Mutating a minibinder against a Methanosarcina winged helix protein

The target is a winged helix-turn-helix domain-containing protein from Methanosarcina sp. Z-7115, possibly just one domain of it.

Target sequence: MDMEDLNSKIGKTSRALYQKLEEGESALNRIISEKFSEGSSMDTEDLNLKIGEAAGVLYRRLEKGECTLSQIKNYLAENGFDASIAIMAIGWLAREDKIHAYKASNIWLLKLN

Starting binder sequence: SSEKLAALKALLEEFIASPEASPETKEQAKKAIKVVEEKEEEEDPEEIIEEVFLIVAQSFKNDDQFRYFLQKMFILLQ

This is the structural model for those sequences.
Amino acid sequence: MDMEDLNSKIGKTSRALYQKLEEGESALNRIISEKFSEGSSMDTEDLNLKIGEAAGVLYRRLEKGECTLSQIKNYLAENGFDASIAIMAIGWLAREDKIHAYKASNIWLLKLN
Amino acid sequence: SSEKLAALKALLEEFIASPEASPETKEQAKKAIKVVEEKEEEEDPEEIIEEVFLIVAQSFKNDDQFRYFLQKMFILLQ
Repeated sequence: MDMEDLNSKIGKTSRALYQKLEEGESALNRIISEKFSEGSSMDTEDLNLKIGEAAGVLYRRLEKGECTLSQIKNYLAENGFDASIAIMAIGWLAREDKIHAYKASNIWLLKLN
Repeated sequence: SSEKLAALKALLEEFIASPEASPETKEQAKKAIKVVEEKEEEEDPEEIIEEVFLIVAQSFKNDDQFRYFLQKMFILLQ
């Protein structure tokens, strides 16, 4: 591969990457706008309160033993928290180093630290 | 590849480019992009978004970045 061929491939690769980044940014902005158009109004403080409440419920469930991700989603749904909030609560506790999530046999499992 | 996955990759690239993001956050964001690219043709976008969240969420050292990430990931899961 001579230097002109290499330079051409670098240029095409850079443009393709830039285009993909622009497409991703436009999609992100559009998705945010659509959620506002649906009348969904979730301020940051209200979201954090719901995540905190779900995290408490999740923690108490894991005190009884480890669960699969599916079991946690079902349990939190029974307690009034949708799947999005359940995932956020897992991340919240994991960041506080109170739980860890790991994958075994292609299934996500959660347990207390 | 779905529009949500394109948005997810853009969000991850934002952290990779951020001077405020820790080396751990950047490392996990790069790993997460590879997961998206490996799976985007074969798996449900929602499952990929969830897996990315599980990979990256613990890596944040900055509370403002973590809360920003949470908010954007929540929107993507709607």

All structures and binding outcomes here are computed predictions, and none was checked by experiment.

Round 1. Mutating Glu50 to Trp in the binder's third helix sharply reduced predicted binding. The glutamate had formed a salt bridge with the target's Lys73 while resting against Ile87. Tryptophan kept Ile87 and reached Leu69 and Ile90, but its uncharged ring could not replace the bridge. The binder's neighboring Glu51 also lost its bridge to the target's Lys103. The added hydrophobic contact apparently could not pay for these charge pairs.

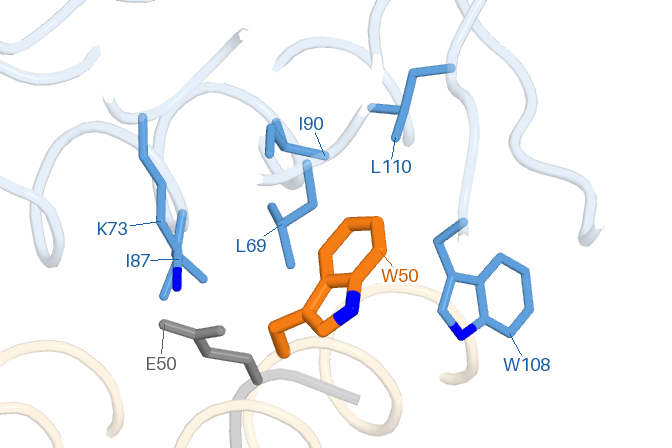
Glu50 to Trp near the target's Leu69, Lys73, Ile87 and Ile90, with the old side chain gray, the new one orange and target residues blue. Each close-up shows one of several predicted models, with close polar atoms joined by dashes; the discussion ignores those that don't recur across predictions.

Round 2. With Phe74 to Ile and Leu77 to Met, both in the fourth helix, the modelled interface deteriorated. Phenylalanine had spanned the target's Leu47, Ser84, Ile85 and Met88, whereas the shorter, branched isoleucine reached only Ser84 and Met88. Methionine at 77 met the target's Ile87 just as leucine had. Lost reach at 74 was the likelier cause, though the mutations were not separated.

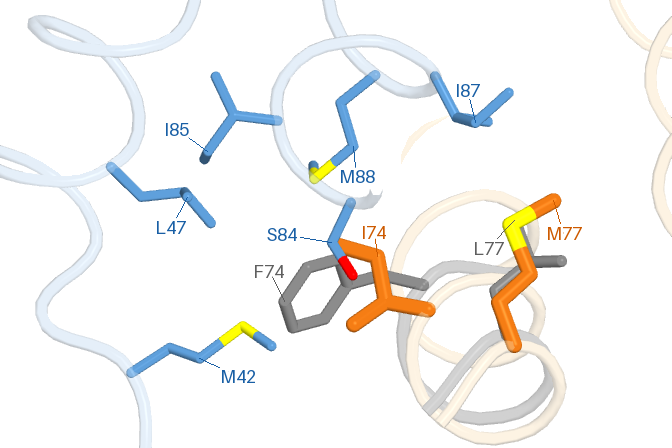
Phe74 to Ile and Leu77 to Met, with the target's Leu47, Ser84, Ile85, Ile87 and Met88.

Round 3. Lys72 to Tyr, also in the fourth helix, made the design less likely to bind, by the model. Lysine had lain against the target's Ile32, and tyrosine met Leu28 instead. The binder's first helix gained a salt bridge from Glu14 to the target's Lys20 but lost packing against Leu21, Gly24 and Ala27. This suggested that the bulky ring shifted how the binder sat.

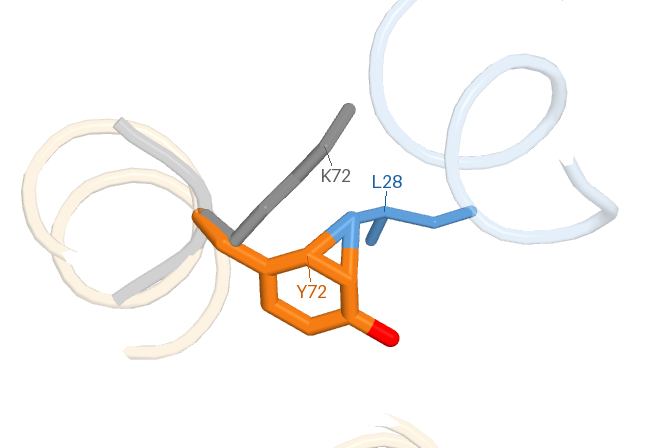
Lys72 to Tyr beside the target's Leu28, with the old binder superimposed on the new pose.

Round 4. Computed binding went down with Arg67 to Lys and Phe74 to Met. In the fourth helix, arginine had only grazed the target's Asn48, and lysine found no lasting partner. Methionine retained the target's Leu47, Ser84 and Met88 but missed Ile85, and the binder's Gln78 lost its hydrogen bond to Ser84. As in round 2, a flat ring seemed to fill this site better, although the second mutation again left room for doubt.

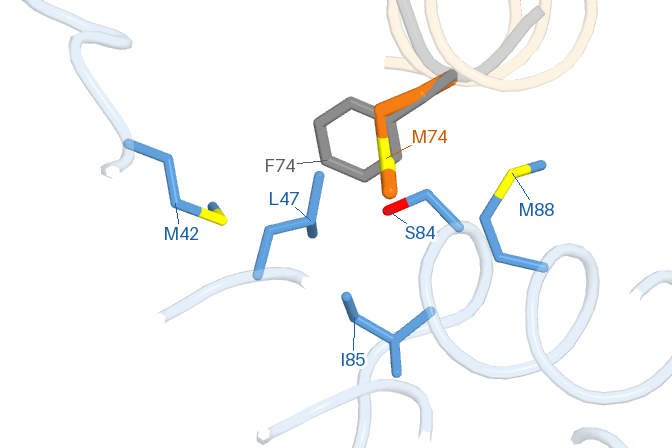
Phe74 to Met among the target's Met42, Leu47, Ser84, Ile85 and Met88.

Round 5. Lys4 to Met and Ala6 to Thr, in the first helix, left predicted binding essentially unchanged. Position 4 only brushed the target's Ile31 with either side chain. Threonine added a faint touch on Ala27 to alanine's equally faint one on Gly24. Both positions seemed too peripheral to matter much, and the starting design remained the baseline.

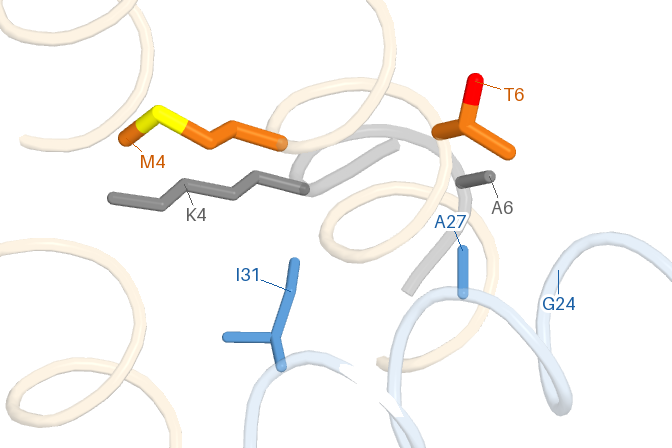
Lys4 to Met and Ala6 to Thr near the target's Gly24, Ala27 and Ile31.

Round 6. After Ala10 to Leu, further along the first helix, computed binding stayed about level. Alanine had sat against the target's Gly24 and Glu25, while leucine merely skimmed Leu21 and Gly24. Nearby binder residues lost packing on the target's Ala27 and Leu21. The larger hydrophobic side chain apparently found no pocket to fill, and it was not kept.

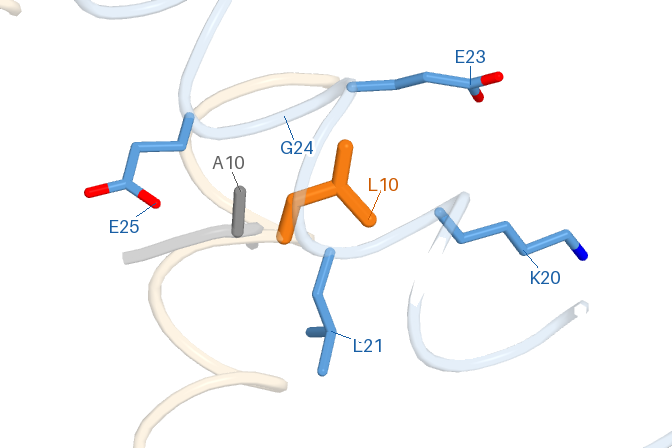
Ala10 to Leu beside the target's Leu21, Gly24 and Glu25.

Round 7. Phe53 to Met in the third helix, with Leu77 to Phe in the fourth, made no real difference to predicted binding. Methionine covered the same target residues as the ring it replaced: Ile87, Met88 and Gly91. Phenylalanine at 77 kept Ile87 and added Ser84. Both positions seemed to tolerate another sizeable nonpolar side chain, though opposing effects could have cancelled. The baseline stayed as it was.

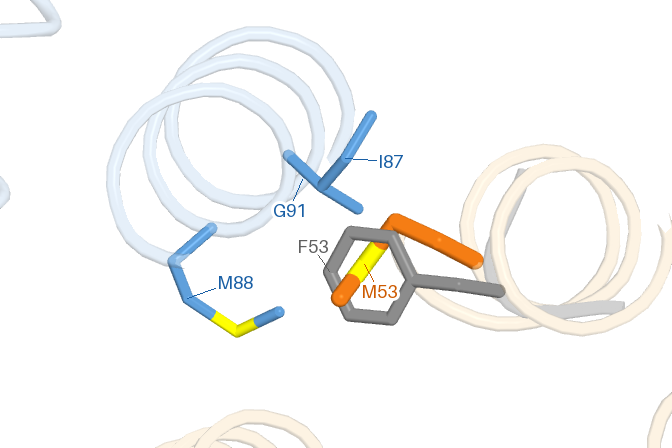
Phe53 to Met against the target's Ile87, Met88 and Gly91.

Round 8. Ala57 to Glu, in the third helix, was predicted to diminish binding greatly. Alanine had lightly touched the target's Gly91 and Arg95. Glutamate instead brushed Ala94 and Ala101 without forming a salt bridge, and the binder's first helix lost packing on the target's Leu21, Glu25 and Ala27. A long, charged side chain probably fitted poorly where the two proteins came so close.

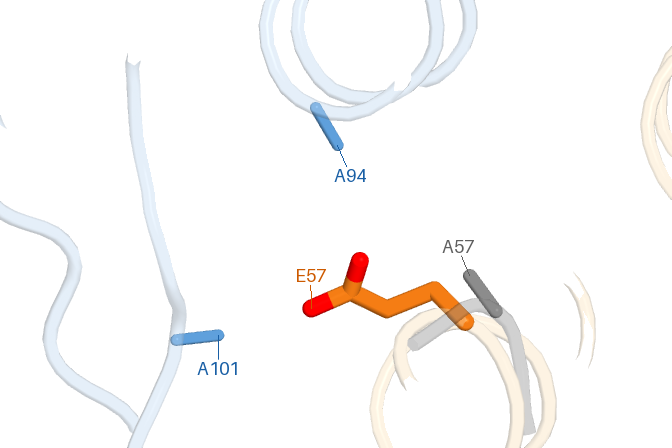
Ala57 to Glu near the target's Ala94 and Ala101, with the old binder overlaid on the new pose.

Round 9. The modelled interface deteriorated badly with Leu54 to Trp in the third helix. Leucine had nestled against the target's Ile90 and Trp108, and tryptophan kept both while adding Ala101 and Leu110. However, the binder's Glu51 lost its salt bridge to the target's Lys103 and its contact with Trp108. As in round 1, a large ring seemed to gain contacts of its own at a neighbor's expense.

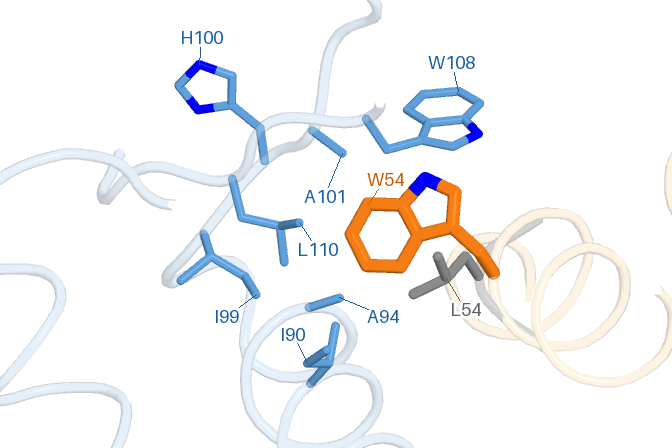
Leu54 to Trp among the target's Ile90, Ala101, Trp108 and Leu110.

Round 10. Phe66 to Ile, in the fourth helix, left the design far less likely to bind, by the model. The phenyl ring had lain across the target's Gly91, Trp92 and Arg95, but isoleucine touched only Arg95. Glycine has no side chain and so leaves a shallow hollow on a helix, which a flat ring can cover. Isoleucine presumably lacked the shape and reach to do so.

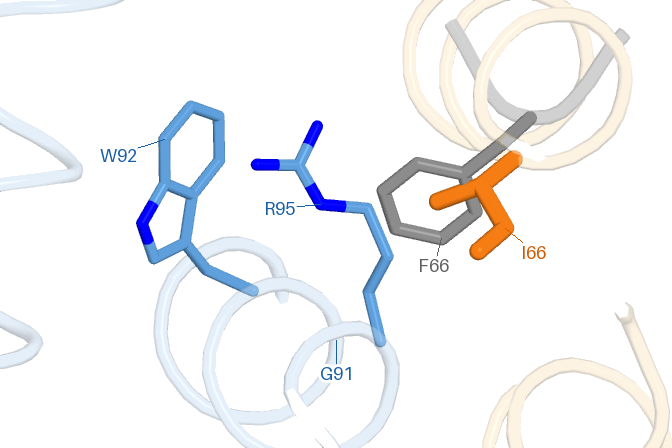
Phe66 to Ile facing the target's Gly91, Trp92 and Arg95.

Round 11. Met73 to Thr, in the fourth helix, improved predicted binding. Methionine had made only glancing contact with the target's Met88, whereas threonine settled against it. The binder's Ala57 also drew onto the target's Gly91, while Leu77 let go of Ile87. The shorter side chain may have allowed a closer fit to this target helix. The Thr73 design became the baseline.

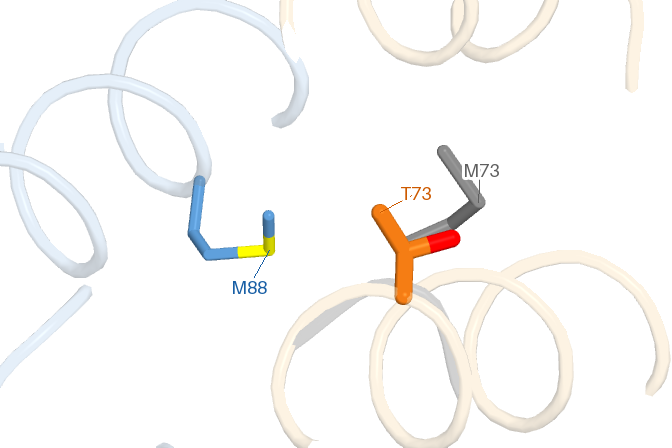
Met73 to Thr beside the target's Met88.

Round 12. With Asp64 to Glu near the start of the fourth helix, computed binding held steady. Neither side chain made a persistent contact with the target. Lengthening it while keeping the charge therefore had little to act on, and Asp64 stayed.

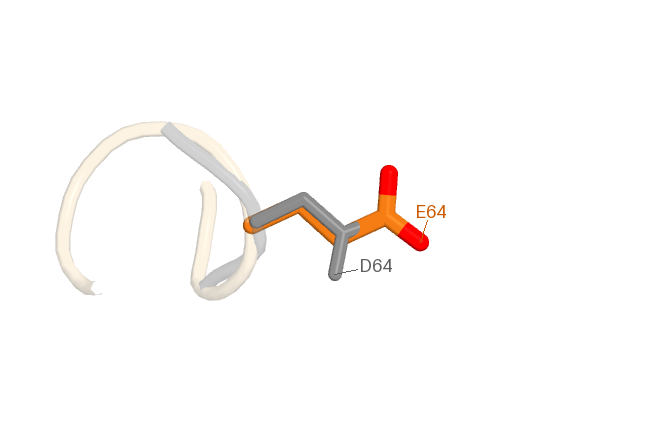
Asp64 to Glu, with no target residue near enough to be drawn.

Round 13. Ala10 to Glu, in the first helix, was predicted to boost binding. Alanine had simply rested on the target's Gly24 and Glu25. Glutamate lay against Ser26 and hydrogen-bonded to it and to the backbone of Ala27 and Leu28. Backbone NH groups at the start of a helix lack their usual partners, so a carboxylate probably capped them, as leucine in round 6 could not. Glu10 joined Thr73 in the baseline.

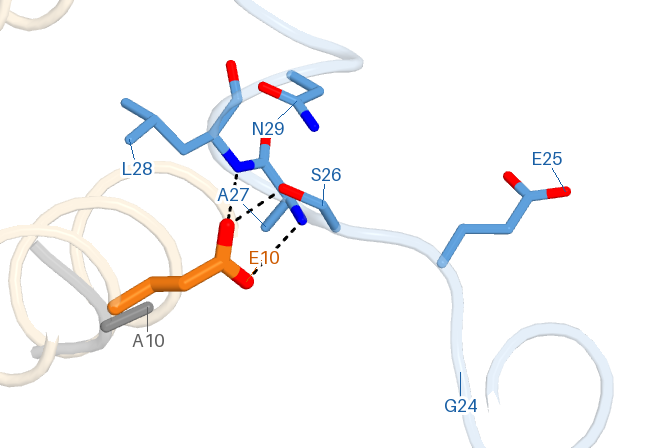
Ala10 to Glu beside the target's Ser26, Ala27 and Leu28.

Round 14. Computed binding fell steeply with Phe53 to Tyr and Ala57 to Glu in the third helix. Tyrosine preserved the ring's contacts with the target's Ile87, Met88 and Gly91. Glutamate pressed on Gly91, which alanine had touched more lightly, and the binder's Gln58 lost its packing on the target's Ala94. Glu57 had been very costly alone in round 8, making it the main suspect, though tyrosine's share remained unknown.

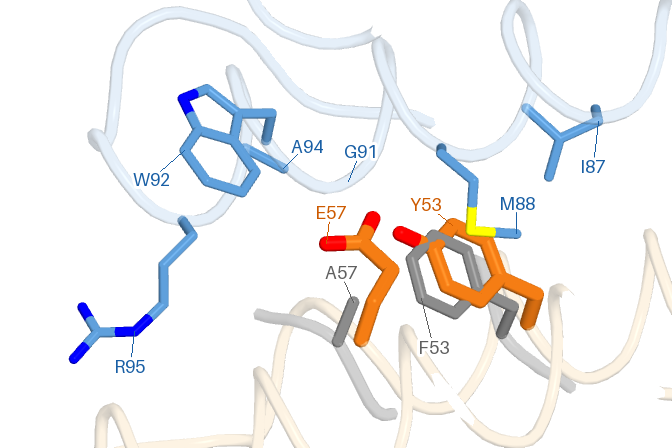
Phe53 to Tyr and Ala57 to Glu, with the target's Ile87, Met88, Gly91, Ala94 and Arg95.

Round 15. Phe74 to Tyr left predicted binding much as it was. Like phenylalanine, tyrosine spanned the target's Leu47, Ser84, Ile85 and Met88, including the Ile85 contact that isoleucine and methionine had missed. This supported the idea that the ring was what mattered. The hydroxyl brought no evident benefit, and the baseline kept Phe74.

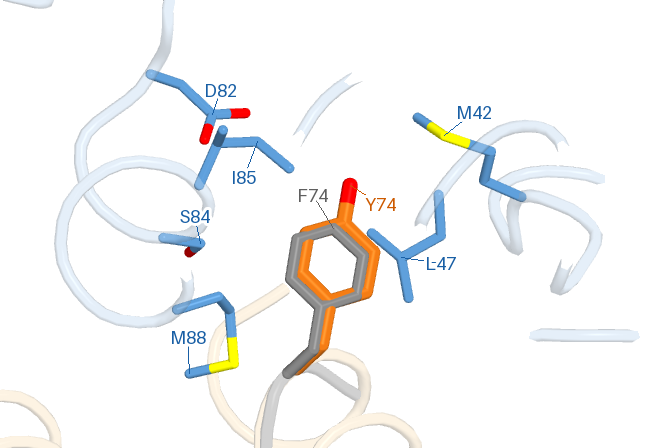
Phe74 to Tyr among the target's Leu47, Ser84, Ile85 and Met88.

Round 16. Leu11 to Phe, in the first helix, reduced predicted binding. Leucine had fitted against the target's Leu28, which phenylalanine hardly reached despite its size. The binder's Glu3, Ala7 and Glu10 also lost packing on the target's Arg30, Ala27 and Ser26, respectively. The rigid ring may have nudged the whole helix out of position.

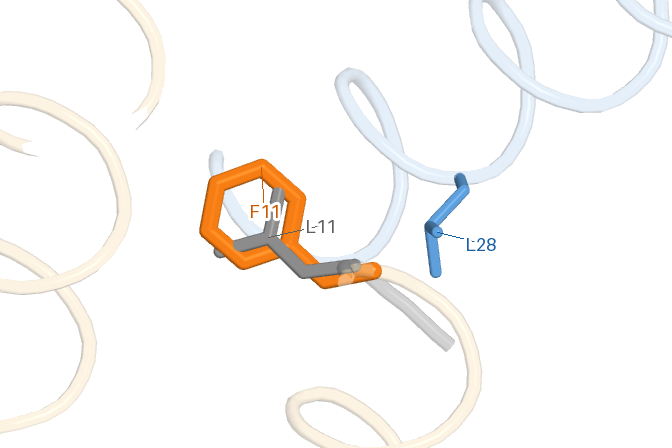
Leu11 to Phe near the target's Leu28, with the old binder superimposed on the new pose.

Round 17. With Glu51 to Asp and Gln58 to Pro, both in the third helix, the modelled interface improved. Aspartate kept the salt bridge to the target's Lys103 and hydrogen-bonded to Trp108, which glutamate had only leaned on. Proline gave up glutamine's hydrogen bond to the backbone of the target's Ala94 but stayed against that residue. The shorter acid may have been better placed, or proline may have stiffened the helix end, but neither was tested alone. Both entered the baseline.

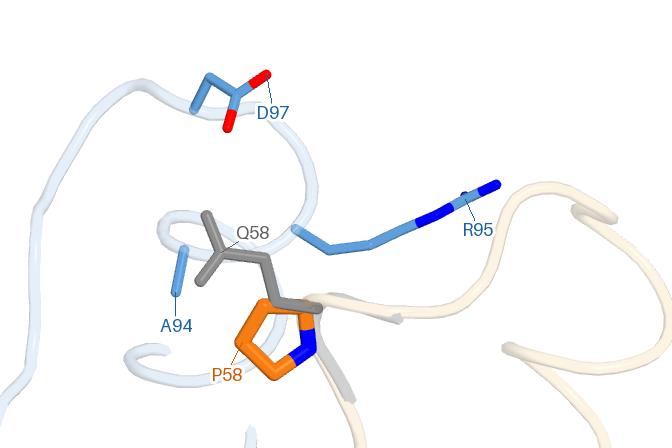
Gln58 to Pro beside the target's Ala94, Arg95 and Asp97.

Round 18. Phe74 to Tyr, repeated on the new baseline, again left computed binding about unchanged. Tyrosine held the target's Leu47, Ser84, Ile85 and Met88 but missed Met42, which phenylalanine now also reached. The binder's Thr73 regained a contact with the target's Met88 that had lapsed in round 17. The rings appeared nearly interchangeable, and Phe74 stayed.

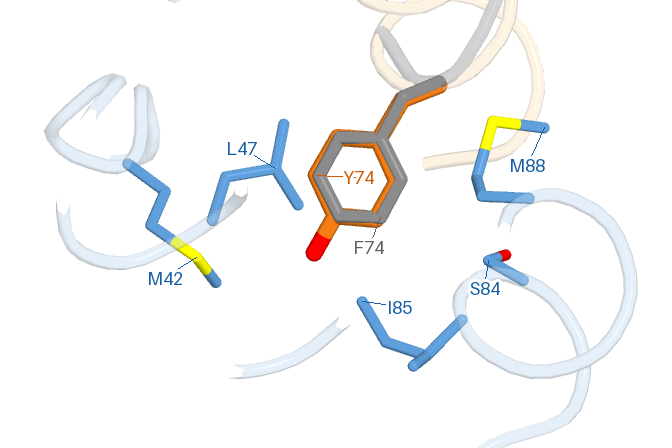
Phe74 to Tyr with the target's Met42, Leu47, Ser84, Ile85 and Met88.

Round 19. Glu3 to Asp, in the first helix, made the design neither clearly more nor less likely to bind, by the model. Aspartate preserved the salt bridge with the target's Arg30 but lost glutamate's contact with Ile31. Either acid seemed able to supply the charge, and the baseline retained Glu3.

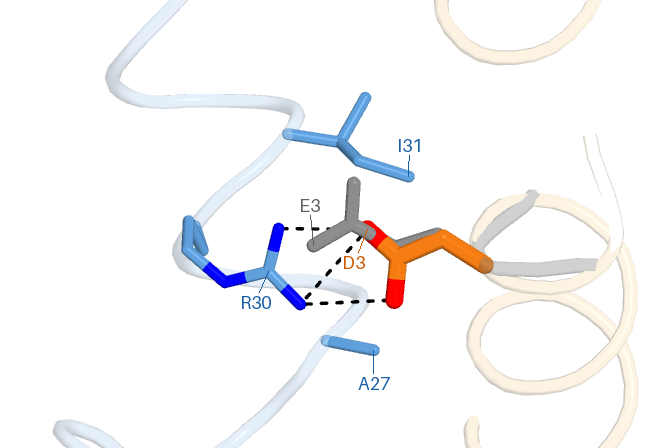
Glu3 to Asp near the target's Ala27, Arg30 and Ile31.

The best design was the one from round 17, carrying Ala10 to Glu, Glu51 to Asp, Gln58 to Pro and Met73 to Thr. Its predicted binding was much improved over the start, and its interface was modelled with confidence.

Final binder sequence: SSEKLAALKELLEEFIASPEASPETKEQAKKAIKVVEEKEEEEDPEEIIEDVFLIVAPSFKNDDQFRYFLQKTFILLQ

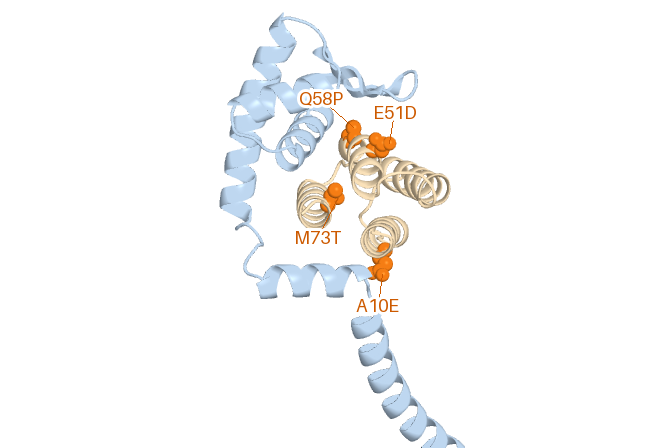
The final complex, with the target pale blue, the binder pale orange and the side chains that differ from the start as orange spheres.

Against this target, the predictions favor a nonpolar center laid along the helix running from Ser84 to Arg95. On the binder, that means an aromatic ring at 66 by the target's Trp92, and Phe or Tyr at 74 over its Leu47, Ile85 and Met88. The binder also does well in the models with Phe or perhaps Met at 53, leucine at 54 and 11, and compact residues at 57 and 73, namely Ala and Thr.

Around that center, the predictions favor acidic binder residues with definite target partners: Glu10 for Ser26 and the adjoining backbone, Glu50 for Lys73, and Glu or Asp at 3 for Arg30. Asp51, facing the target's Lys103 and Trp108, is favored as a pair with Pro58. The binder's Asp63 also bridged to the target's Arg95, but it was never varied.

The models argue against glutamate at binder position 57, against removing the ring at 66 and probably at 74, and against introducing large aromatics at 11, 50, 54 or 72. Extra bulk at those last positions came with lost contacts elsewhere, so each mutation is best judged by what happens to the whole predicted interface.